The target was a DUF3037 domain-containing protein from an unclassified Exiguobacterium. Its binding site was a mostly helical surface, with a hydrophobic patch bordered by polar and acidic side chains.

Target sequence: MKEYEHNHYRIIRMRPNAFRAEWVNIGVLMYDKQAGRHTVDMLPIGHPKVESVVLKGMTSEEYHQIKEIVRACFSALDDEQRNPFDENGDVNDFILLLRQFEGSKQIRFSHPSIPRGRLDLKKLQSILMDTYVN

The binder was a 118-residue nanobody, starting from this sequence: QVQLVETGGGLVQPGGSLKLSCAASGSFLIFMTQGWYRQAPGKQRELVATMTSDGETKSEDSVKGRFTISRDNAKNTVYLQMNSLKPEDTAVYYCNARWPPLKGLDYWGQGTQVTVSS

Folding the sequences together gives this model.
Amino acid sequence: MKEYEHNHYRIIRMRPNAFRAEWVNIGVLMYDKQAGRHTVDMLPIGHPKVESVVLKGMTSEEYHQIKEIVRACFSALDDEQRNPFDENGDVNDFILLLRQFEGSKQIRFSHPSIPRGRLDLKKLQSILMDTYVN
Amino acid sequence: QVQLVETGGGLVQPGGSLKLSCAASGSFLIFMTQGWYRQAPGKQRELVATMTSDGETKSEDSVKGRFTISRDNAKNTVYLQMNSLKPEDTAVYYCNARWPPLKGLDYWGQGTQVTVSS
């Protein structure tokens, strides 16, 4: 597995209503190779998209809990991970965590994208939120 | 903080049935892997059945065909249907929820006693 060899990002998508097949872009999961850590940015309570789309399928407390558990899981993964790859390229704990979330059919992640150029990662995260999520 | 509470244990005759429930206090049980474990007096706790976040289930060989794990996501509740009960099924049954790739986010209930005897 090569997920930790590069900076990369994934769009976090949510399906707020189980009966509708409507996925909404709700955040960005970014891996910073230099820091060896993930960052999770998800739309706050009060954002128009959250209020008008997400909260049609869940309560604000449910959305808050989901945001906090996503942040907590990737933070815990970063704290626990020191050698994330099997030498033979077997699935690592990062991929397993993504699969764990996706199994619910309520959260999904885009395929990874490797950023091009020399853009500062904080600036990139803001641009991605503006382009794909806001 | 996730809290898990088991109910449904009791005394039952051999060949009987029970359905255990495990109610979760949080809205994110659907993202986790649940399991039922049991511990008989003087024995180590052993796995009985699991359900992954995508709904795949496994029952251990000692209970296969007799015990079935299920989940009602709307109620944040996991069940263990126990059929054809035998005296050797007598134990305290515990439910568990965890994130398999992570070490520090395991949650356990307090357990419910199941006693199978004449």
């Amino acid at each position: 597995m090569k997920e930790y060899e590069h900076n990369h990002y994934r769009i976090i998508r949510m399906r707020p209503n189980a009966f509708r097949a409507e996925w909404v872009n709700i955040g960005v999961l970014m891996y910073d190779k230099q820091a060896g850590r993930h960052t999770v940015d998800m739309l706050p309570i009060g954002h128009p998209k959250v209020e008008s789309v997400v909260l049609k399928g869940m309560t604000s407390e449910e959305y808050h809990q989901i945001k906090e558990i996503v942040r907590a899981c990737f933070s815990a993964l970063d704290d626990e991970q020191r050698n994330p790859f099997d030498e033979n390229g077997d699935v690592n704990d990062f991929i397993l965590l993504l699969r764990q979330f996706e199994g619910s059919k309520q959260i999904r992640f885009s395929h990874p994208s490797i950023p091009r150029g020399r853009l500062d990662l904080k600036k990139l995260q803001s641009i991605l939120m503006d382009t794909y999520v806001n | 903080q996730v809290q898990l509470v088991e109910t449904g244990g009791g005394l039952v005759q051999p060949g009987g049935s029970l359905k255990l429930s495990c109610a979760a206090s949080g809205s994110f049980l659907i993202f986790m892997t649940q399991g039922w474990y049991r511990q008989a007096p003087g024995k180590q706790r052993e796995l009985v059945a699991t359900m992954t976040s995508d709904g795949e289930t496994k029952s251990e060989d000692s209970v296969k065909g007799r015990f079935t794990i299920s989940r009602d996501n709307a109620k944040n509740t996991v069940y263990l249907q126990m059929n054809s009960l035998k005296p050797e099924d007598t134990a305290v049954y515990y439910c568990n929820a965890r994130w398999p790739p992570l070490k520090g986010l395991d949650y356990w209930g307090q357990g419910t006693q199941v006693t199978v005897s004449s």

All structures and binding outcomes described here were computed by a model rather than measured. Numbering runs sequentially along each chain and follows no antibody scheme.

In the starting model, the binder's CDR1 loop lay against target residues including Ile66, Ile69 and Phe101. CDR2 met target Gln100 and Gly103, while CDR3 covered target Cys73 and Leu97 and reached Glu80. Each round made substitutions in the incumbent, the best design up to that point, and was compared with it.

## Round 1: positions 30, 98 and 101

Ile30Arg, Arg98Asp and Pro101Ala together ranked lower than the starting design, which remained the incumbent. The nanobody adopted a different pose. Binder residue 30 gave up packing against target Ser104 for a salt bridge to Glu80. Binder residue 101 moved from target Asp93, Leu96 and Leu97 to Glu62 and Ile66, with a backbone hydrogen bond to Gln106. Binder residue 98 had no stable contact in either model. A new salt bridge thus did not guarantee a better design.

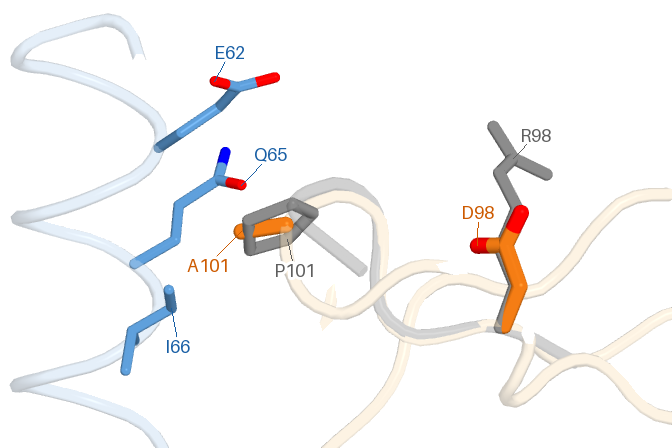
Pro101Ala and Arg98Asp are shown with the old binder laid onto the new pose, old side chains in gray, new ones in orange, and target Glu62, Gln65 and Ile66 in blue. Here and below, any dashes link polar atoms that lie close in one sampled model; the text counts only contacts that most of the models share.

## Round 2: positions 28, 30 and 53

The combination of Phe28Tyr, Ile30Phe and Ser53Arg was strongly disfavored by the calculation. In CDR1, Phe28 and Ile30 had rested on target Ile69 and Ser104 respectively, and in CDR2, Ser53 had hydrogen-bonded to the backbone of target Gln100. Larger side chains may have crowded these sites, but the variant had no reliable pose to confirm this.

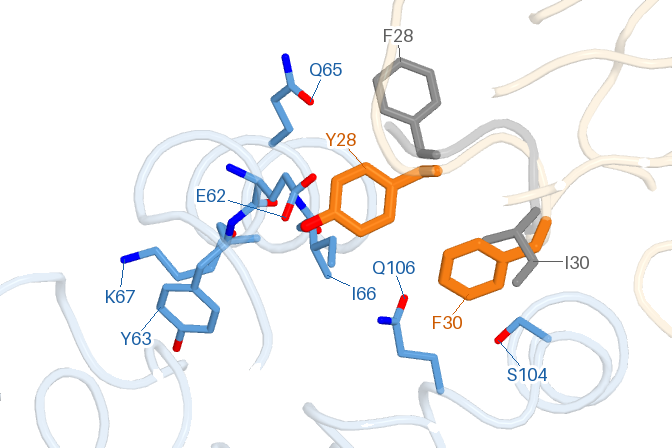
Phe28Tyr and Ile30Phe are overlaid on the earlier pose, near target Ile66, Ser104 and Gln106.

## Round 3: positions 28, 31 and 102

Phe28Leu, Phe31Trp and Leu102Phe gave a large predicted loss. Binder Phe31 had nestled among target Ile66, Phe101, Ser104, Gln106 and Ile107, and binder Leu102 against target Cys73, Ala76, Leu77 and Leu97. All the replacements were hydrophobic, yet the nanobody could not be placed with confidence, suggesting that shape also mattered.

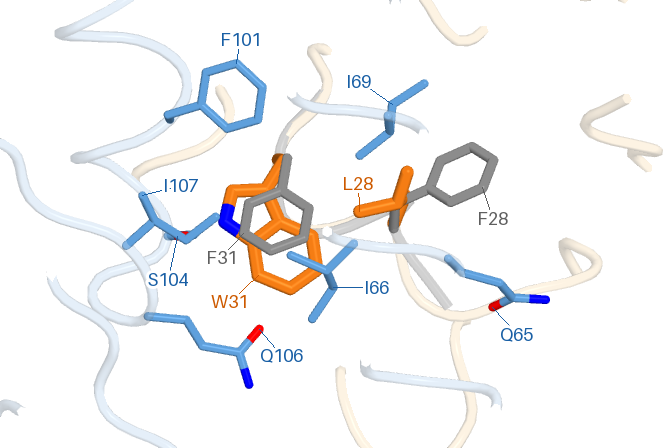
Phe31Trp and Phe28Leu are overlaid on the earlier pose, beside target Ile66, Ile69 and Phe101.

## Round 4: positions 28, 31 and 102 revisited

With Phe28Val, Phe31Leu and Leu102His, the nanobody was predicted to bind far worse. Its pose was uncertain. Removing the CDR1 rings plausibly reduced coverage of target Ile66, Ile69 and Phe101, while polar histidine may have been a poor partner for target Leu77 and Leu97.

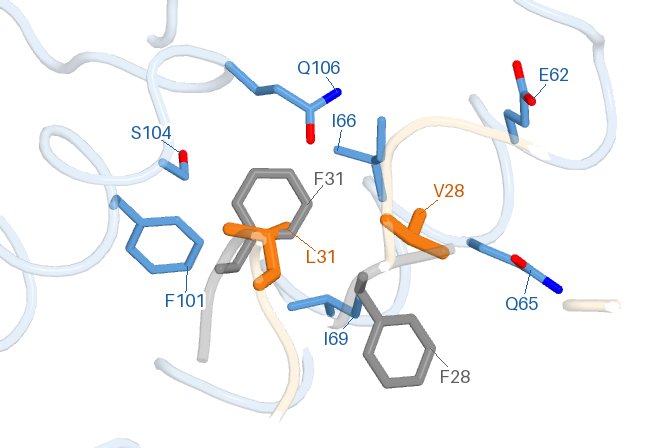
Phe31Leu and Phe28Val appear with target Ile66, Ile69 and Phe101.

## Round 5: positions 30 and 102

Ile30Glu with Leu102Val ranked far lower. No dependable pose emerged. Glutamate introduced a charge where isoleucine had touched target Ser104, and the shorter valine may have fallen short of the surface around target Cys73 and Leu77.

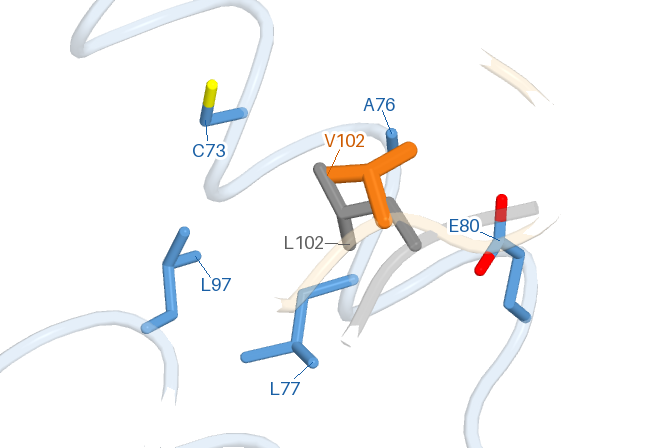
Leu102Val is overlaid on the earlier pose, facing target Cys73, Ala76, Leu77 and Leu97.

## Round 6: positions 28 and 102

Pairing Phe28Ile with Leu102Tyr was predicted to be strongly deleterious. The complex was left unresolved. Branched isoleucine may not have reproduced the ring's fit on target Ile69, and tyrosine may have been too bulky for the leucine's place beside target Cys73.

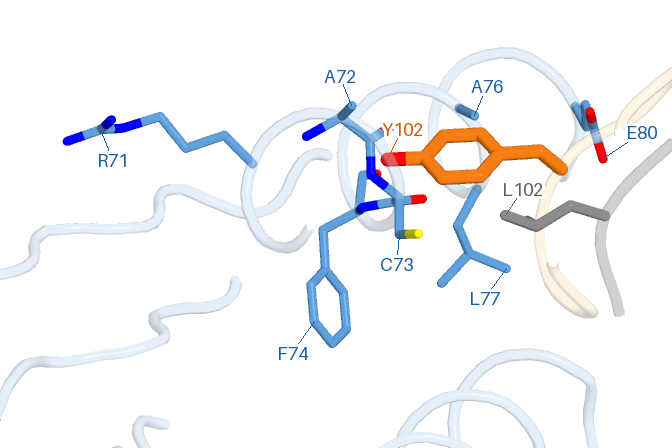
Leu102Tyr is set on the earlier pose, with target Cys73, Ala76, Leu77 and Glu80.

## Round 7: positions 26, 27 and 98

The calculation heavily disfavored Gly26Arg, Ser27Gly and Arg98Lys as a set. Binder Ser27 had hydrogen-bonded to target Gln65, but binder Gly26 had only grazed it, and Arg98 had no regular partner on the target. With no trustworthy new pose, these contacts did not explain so large a loss.

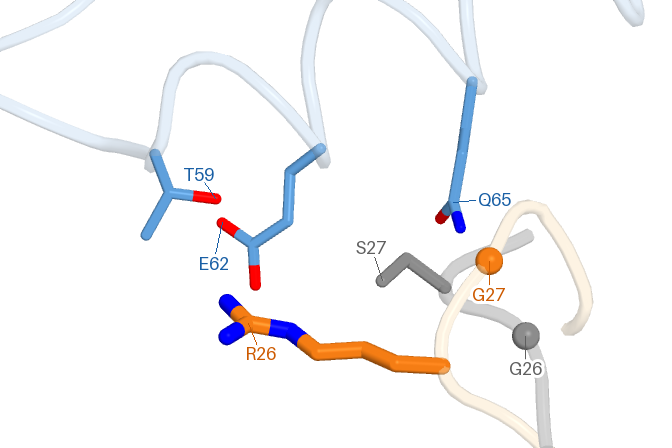
Gly26Arg and Ser27Gly are overlaid on the earlier pose, near target Thr59, Glu62 and Gln65.

## Round 8: positions 31, 33 and 103

Phe31Met, Thr33Asn and Lys103Asp produced a large predicted loss, and the pose became uncertain. Flexible methionine may have filled the space by target Phe101 less well than a ring. Binder Thr33 had hydrogen-bonded to target Gln100, and the backbone of binder Lys103 to target Glu80, which an aspartate could have repelled.

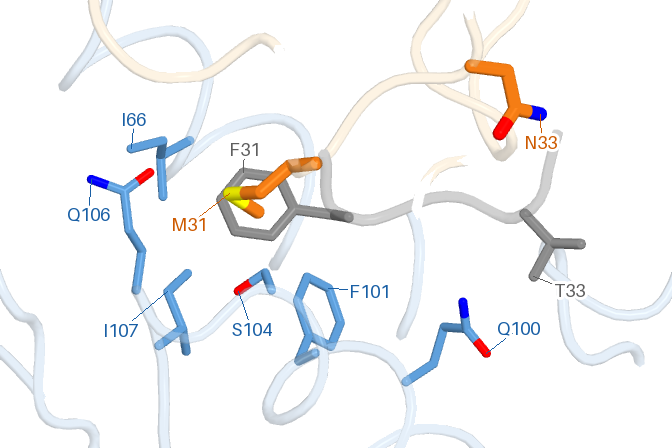
Phe31Met and Thr33Asn appear with target Ile66, Gln100 and Phe101.

## Round 9: positions 30 and 53

The variant carrying Ile30Gln and Ser53Thr ranked far below the incumbent. It could not be positioned reliably. Glutamine put a polar group where isoleucine had met target Ser104, and threonine's extra methyl may have disturbed the close approach to the backbone of target Gln100.

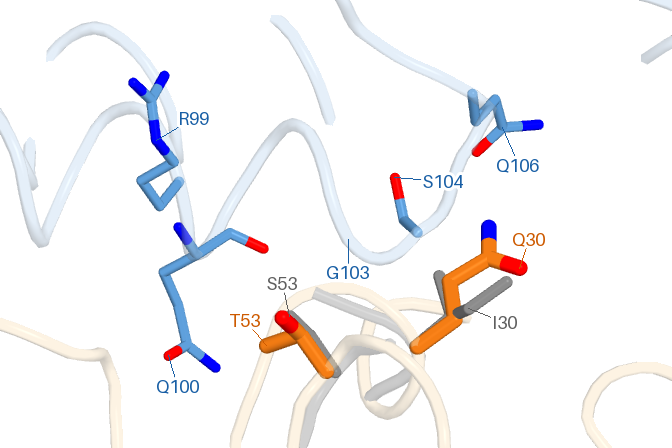
Ser53Thr and Ile30Gln are set on the earlier pose, beside target Gln100, Gly103 and Ser104.

## Round 10: positions 28 and 101

Phe28Pro and Pro101Ala were jointly predicted to make binding much worse. No clear pose was found. Proline removed the ring that had lain on target Ile69 and may have bent CDR1, while alanine offered less surface to target Leu96 and Leu97 and may have loosened CDR3.

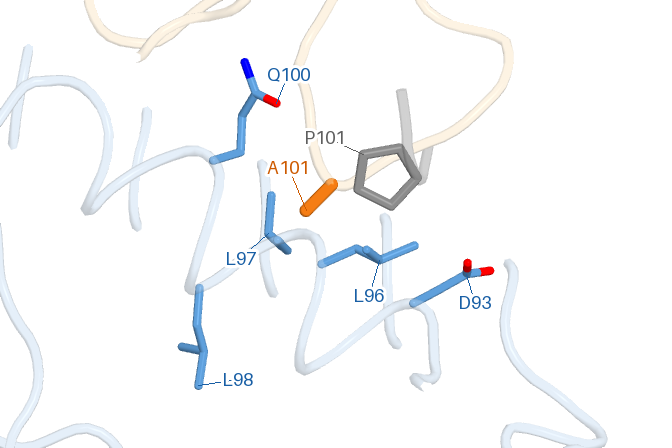
Pro101Ala is overlaid on the earlier pose, near target Asp93, Leu96 and Leu97.

## Round 11: positions 103 and 104

Lys103Pro with Gly104Leu was strongly disfavored. Both original CDR3 residues had hydrogen-bonded to target Glu80 through their backbones. Proline lacks an amide hydrogen and leucine allows fewer backbone conformations than glycine, so this arrangement was probably disrupted, although the new pose was too uncertain to show it.

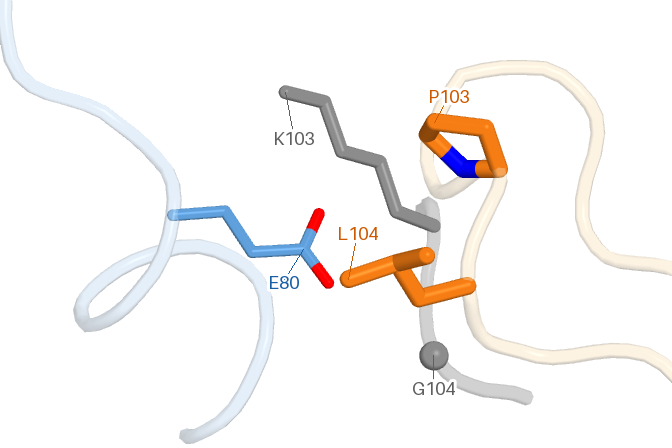
Lys103Pro and Gly104Leu are set on the earlier pose, beside target Glu80.

## Round 12: positions 26 and 101

Gly26Ala and Pro101Asn brought a large predicted loss, leaving the starting design as the incumbent. The variant had no convincing placement. Binder Gly26 had hardly met target Gln65, though its flexibility could have mattered, and polar asparagine may have suited target Leu96 and Leu97 less well than the proline ring.

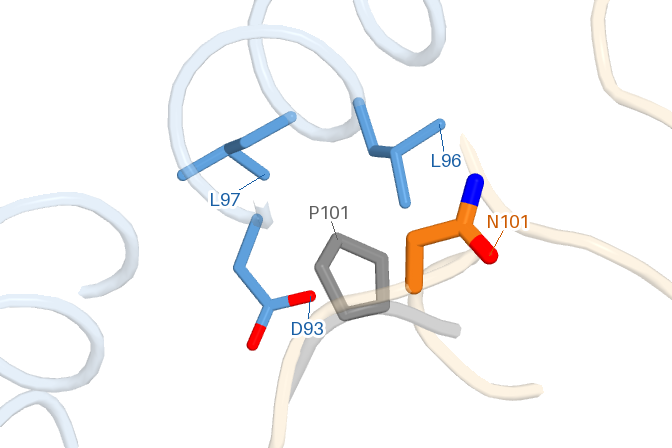
Pro101Asn is overlaid on the earlier pose, facing target Asp93, Leu96 and Leu97.

## Round 13: positions 27, 32 and 104

Ser27Gly, Met32Thr and Gly104Asn together ranked higher, and all were carried into the new incumbent. Binder Asn104 kept the backbone hydrogen bond to target Glu80 and also engaged it through its side chain, an amide being a good donor to a carboxylate. Binder Thr32 made a backbone hydrogen bond to target Gln100, which methionine had only brushed.

Binder Gly27 lost the serine's hydrogen bonding to target Gln65, and binder Phe28 shifted from target Ile69 to Glu62 and Ile66. The new polar contacts plausibly outweighed those lost, but no single substitution could be credited.

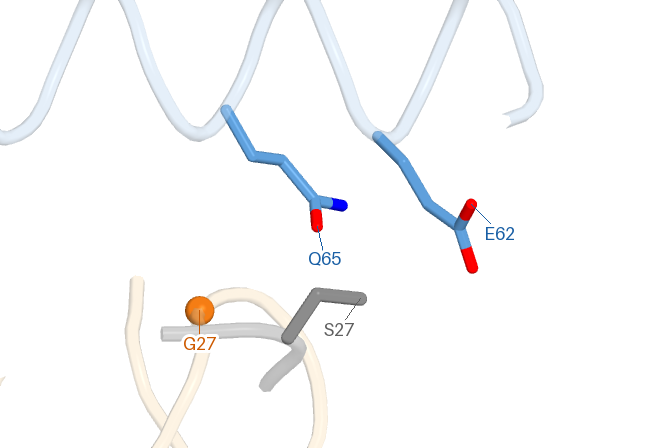
Ser27Gly appears with target Glu62 and Gln65.

## Round 14: positions 26, 28 and 105

Adding Gly26Tyr, Phe28Asn and Leu105Ile was predicted to be highly deleterious. In the incumbent, binder Phe28 had covered target Glu62 and Ile66, and binder Leu105 had leaned on target Cys73 and Ala76. Losing the ring, moving the leucine's branch point or adding bulk near target Gln65 could each have contributed, but the pose was too doubtful to tell.

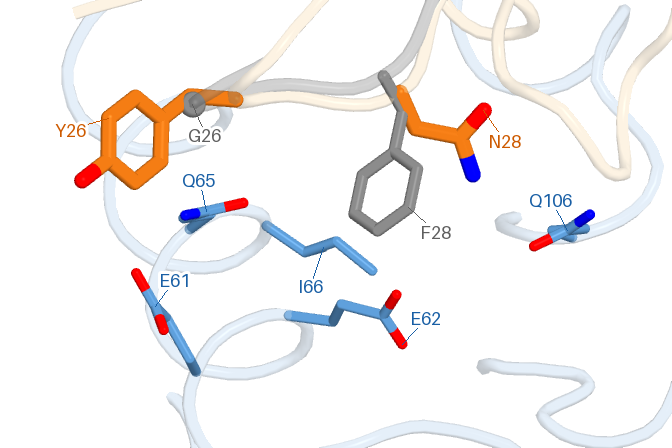
Phe28Asn and Gly26Tyr are set on the earlier pose, near target Glu62, Gln65 and Ile66.

## Round 15: positions 27 and 99

Gly27Ser, a reversion, and Trp99Tyr yielded a predicted gain, and this variant became the incumbent. Where glycine had scarcely touched the target, binder Ser27 packed against and hydrogen-bonded to target Glu62 and recovered its backbone bond to Gln65. In CDR3, Tyr99 kept the tryptophan's contacts with target Ile69 and Cys73 but not Leu97.

Elsewhere, binder Phe28 returned to target Ile69, binder Leu105 reached target Ala72, and binder Thr32 lost its backbone bond to target Gln100. The restored hydroxyl and the smaller ring may have let the loops settle better, though their effects were not separated.

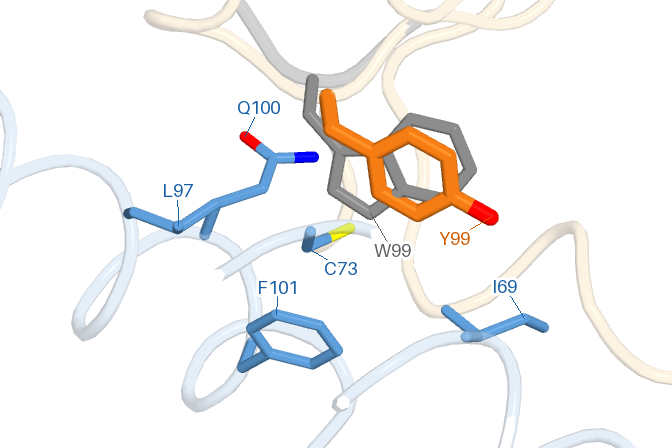
Trp99Tyr appears with target Ile69, Cys73 and Leu97.

## Round 16: positions 32, 53 and 98

With Thr32Ile, Ser53Gly and Arg98Lys, the design ranked much lower. It lacked a well-defined pose. Glycine removed the hydroxyl that had bonded to the backbone of target Gln100, beside Gly103. Binder residues 32 and 98 had made little target contact, so any effect of theirs may have come through loop shape.

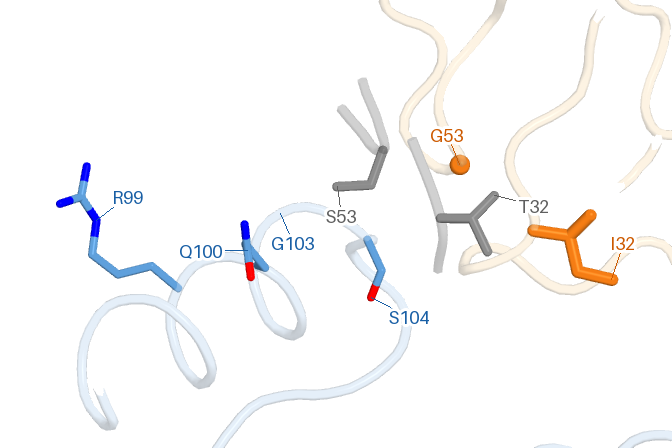
Ser53Gly and Thr32Ile appear with target Gln100, Gly103 and Ser104.

## Round 17: positions 101 and 102

The calculation strongly disfavored Pro101Ala combined with Leu102Val. Both substitutions trimmed CDR3 side chains that had shared target Leu97 and together stretched from target Leu96 to Leu77. Poorer filling of this hydrophobic surface was a likely cause, although no secure pose was obtained.

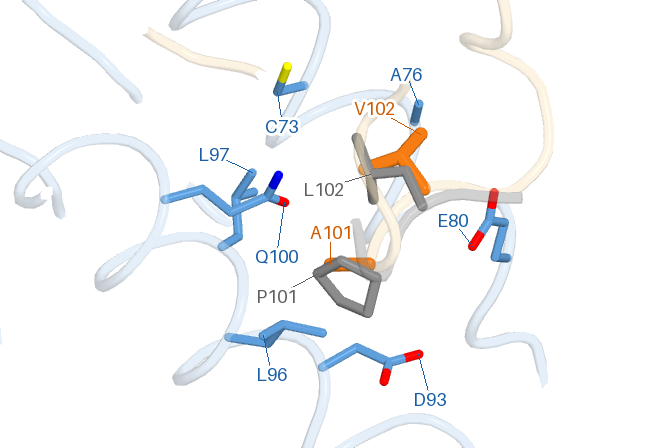
Pro101Ala and Leu102Val appear with target Cys73, Ala76, Leu96 and Leu97.

## Round 18: positions 27, 53 and 105

Ser27Phe, Ser53Asn and Leu105Arg led to a large predicted loss, and the incumbent was kept. The pose was indeterminate. Phenylalanine could not supply the hydroxyl that had met target Glu62, asparagine may have been too long beside target Gln100, and arginine brought charge to a position that had faced the target's nonpolar Ala72, Cys73 and Ala76.

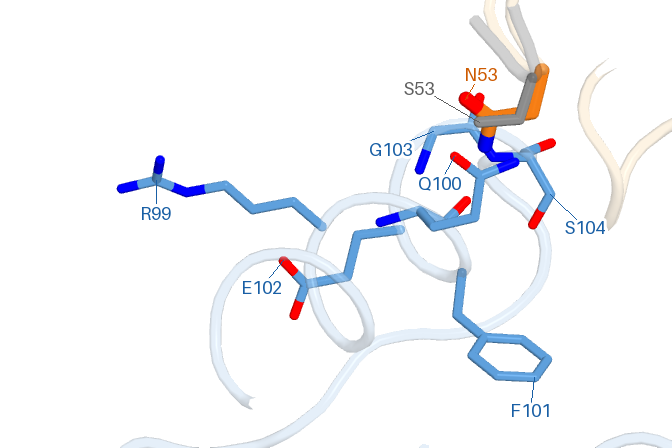
Ser53Asn is overlaid on the earlier pose, near target Gln100, Gly103 and Ser104.

## The final design and what the target wanted

The best design overall came from round 15 and ranked far higher than the start. It carried Met32Thr, Trp99Tyr and Gly104Asn, with position 27 back at serine.

Final sequence: QVQLVETGGGLVQPGGSLKLSCAASGSFLIFTTQGWYRQAPGKQRELVATMTSDGETKSEDSVKGRFTISRDNAKNTVYLQMNSLKPEDTAVYYCNARYPPLKNLDYWGQGTQVTVSS

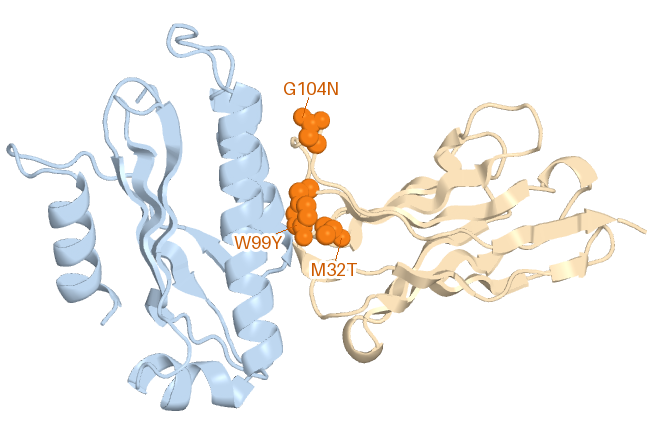
The whole final complex is shown with the target in pale blue, the binder in pale orange, and side chains that differ from the start as orange spheres.

The predictions favored closely fitted hydrophobic side chains at the center of the interface. CDR1 supplied Phe28 on target Ile69 and Phe31 among target Ile66, Phe101 and Ile107, with binder Ile30 alongside. CDR3 supplied aromatic Tyr99 on target Ile69 and Cys73, rigid Pro101 on target Leu96 and Leu97, and Leu102 and Leu105 along the helix bearing target Cys73 and Ala76.

Around this center, they favored compact hydrogen-bonding residues: binder Ser27 for target Glu62 and Gln65, binder Thr33 and Ser53 for target Gln100, and binder Asn104, together with the Lys103 backbone, for target Glu80.

The calculation disfavored every variant that replaced binder Gly26, Phe28, Ile30, Phe31, Ser53, Arg98, Pro101, Leu102 or Leu105, even conservatively, as well as those with proline or aspartate at position 103. Because substitutions always came in groups, these were cautions rather than proven requirements for each position. On the whole, the predictions favored preserving the size and shape of the phenylalanine, leucine and proline contacts, keeping charge out of them, and offering hydrogen-bond donors to the target's acidic rim.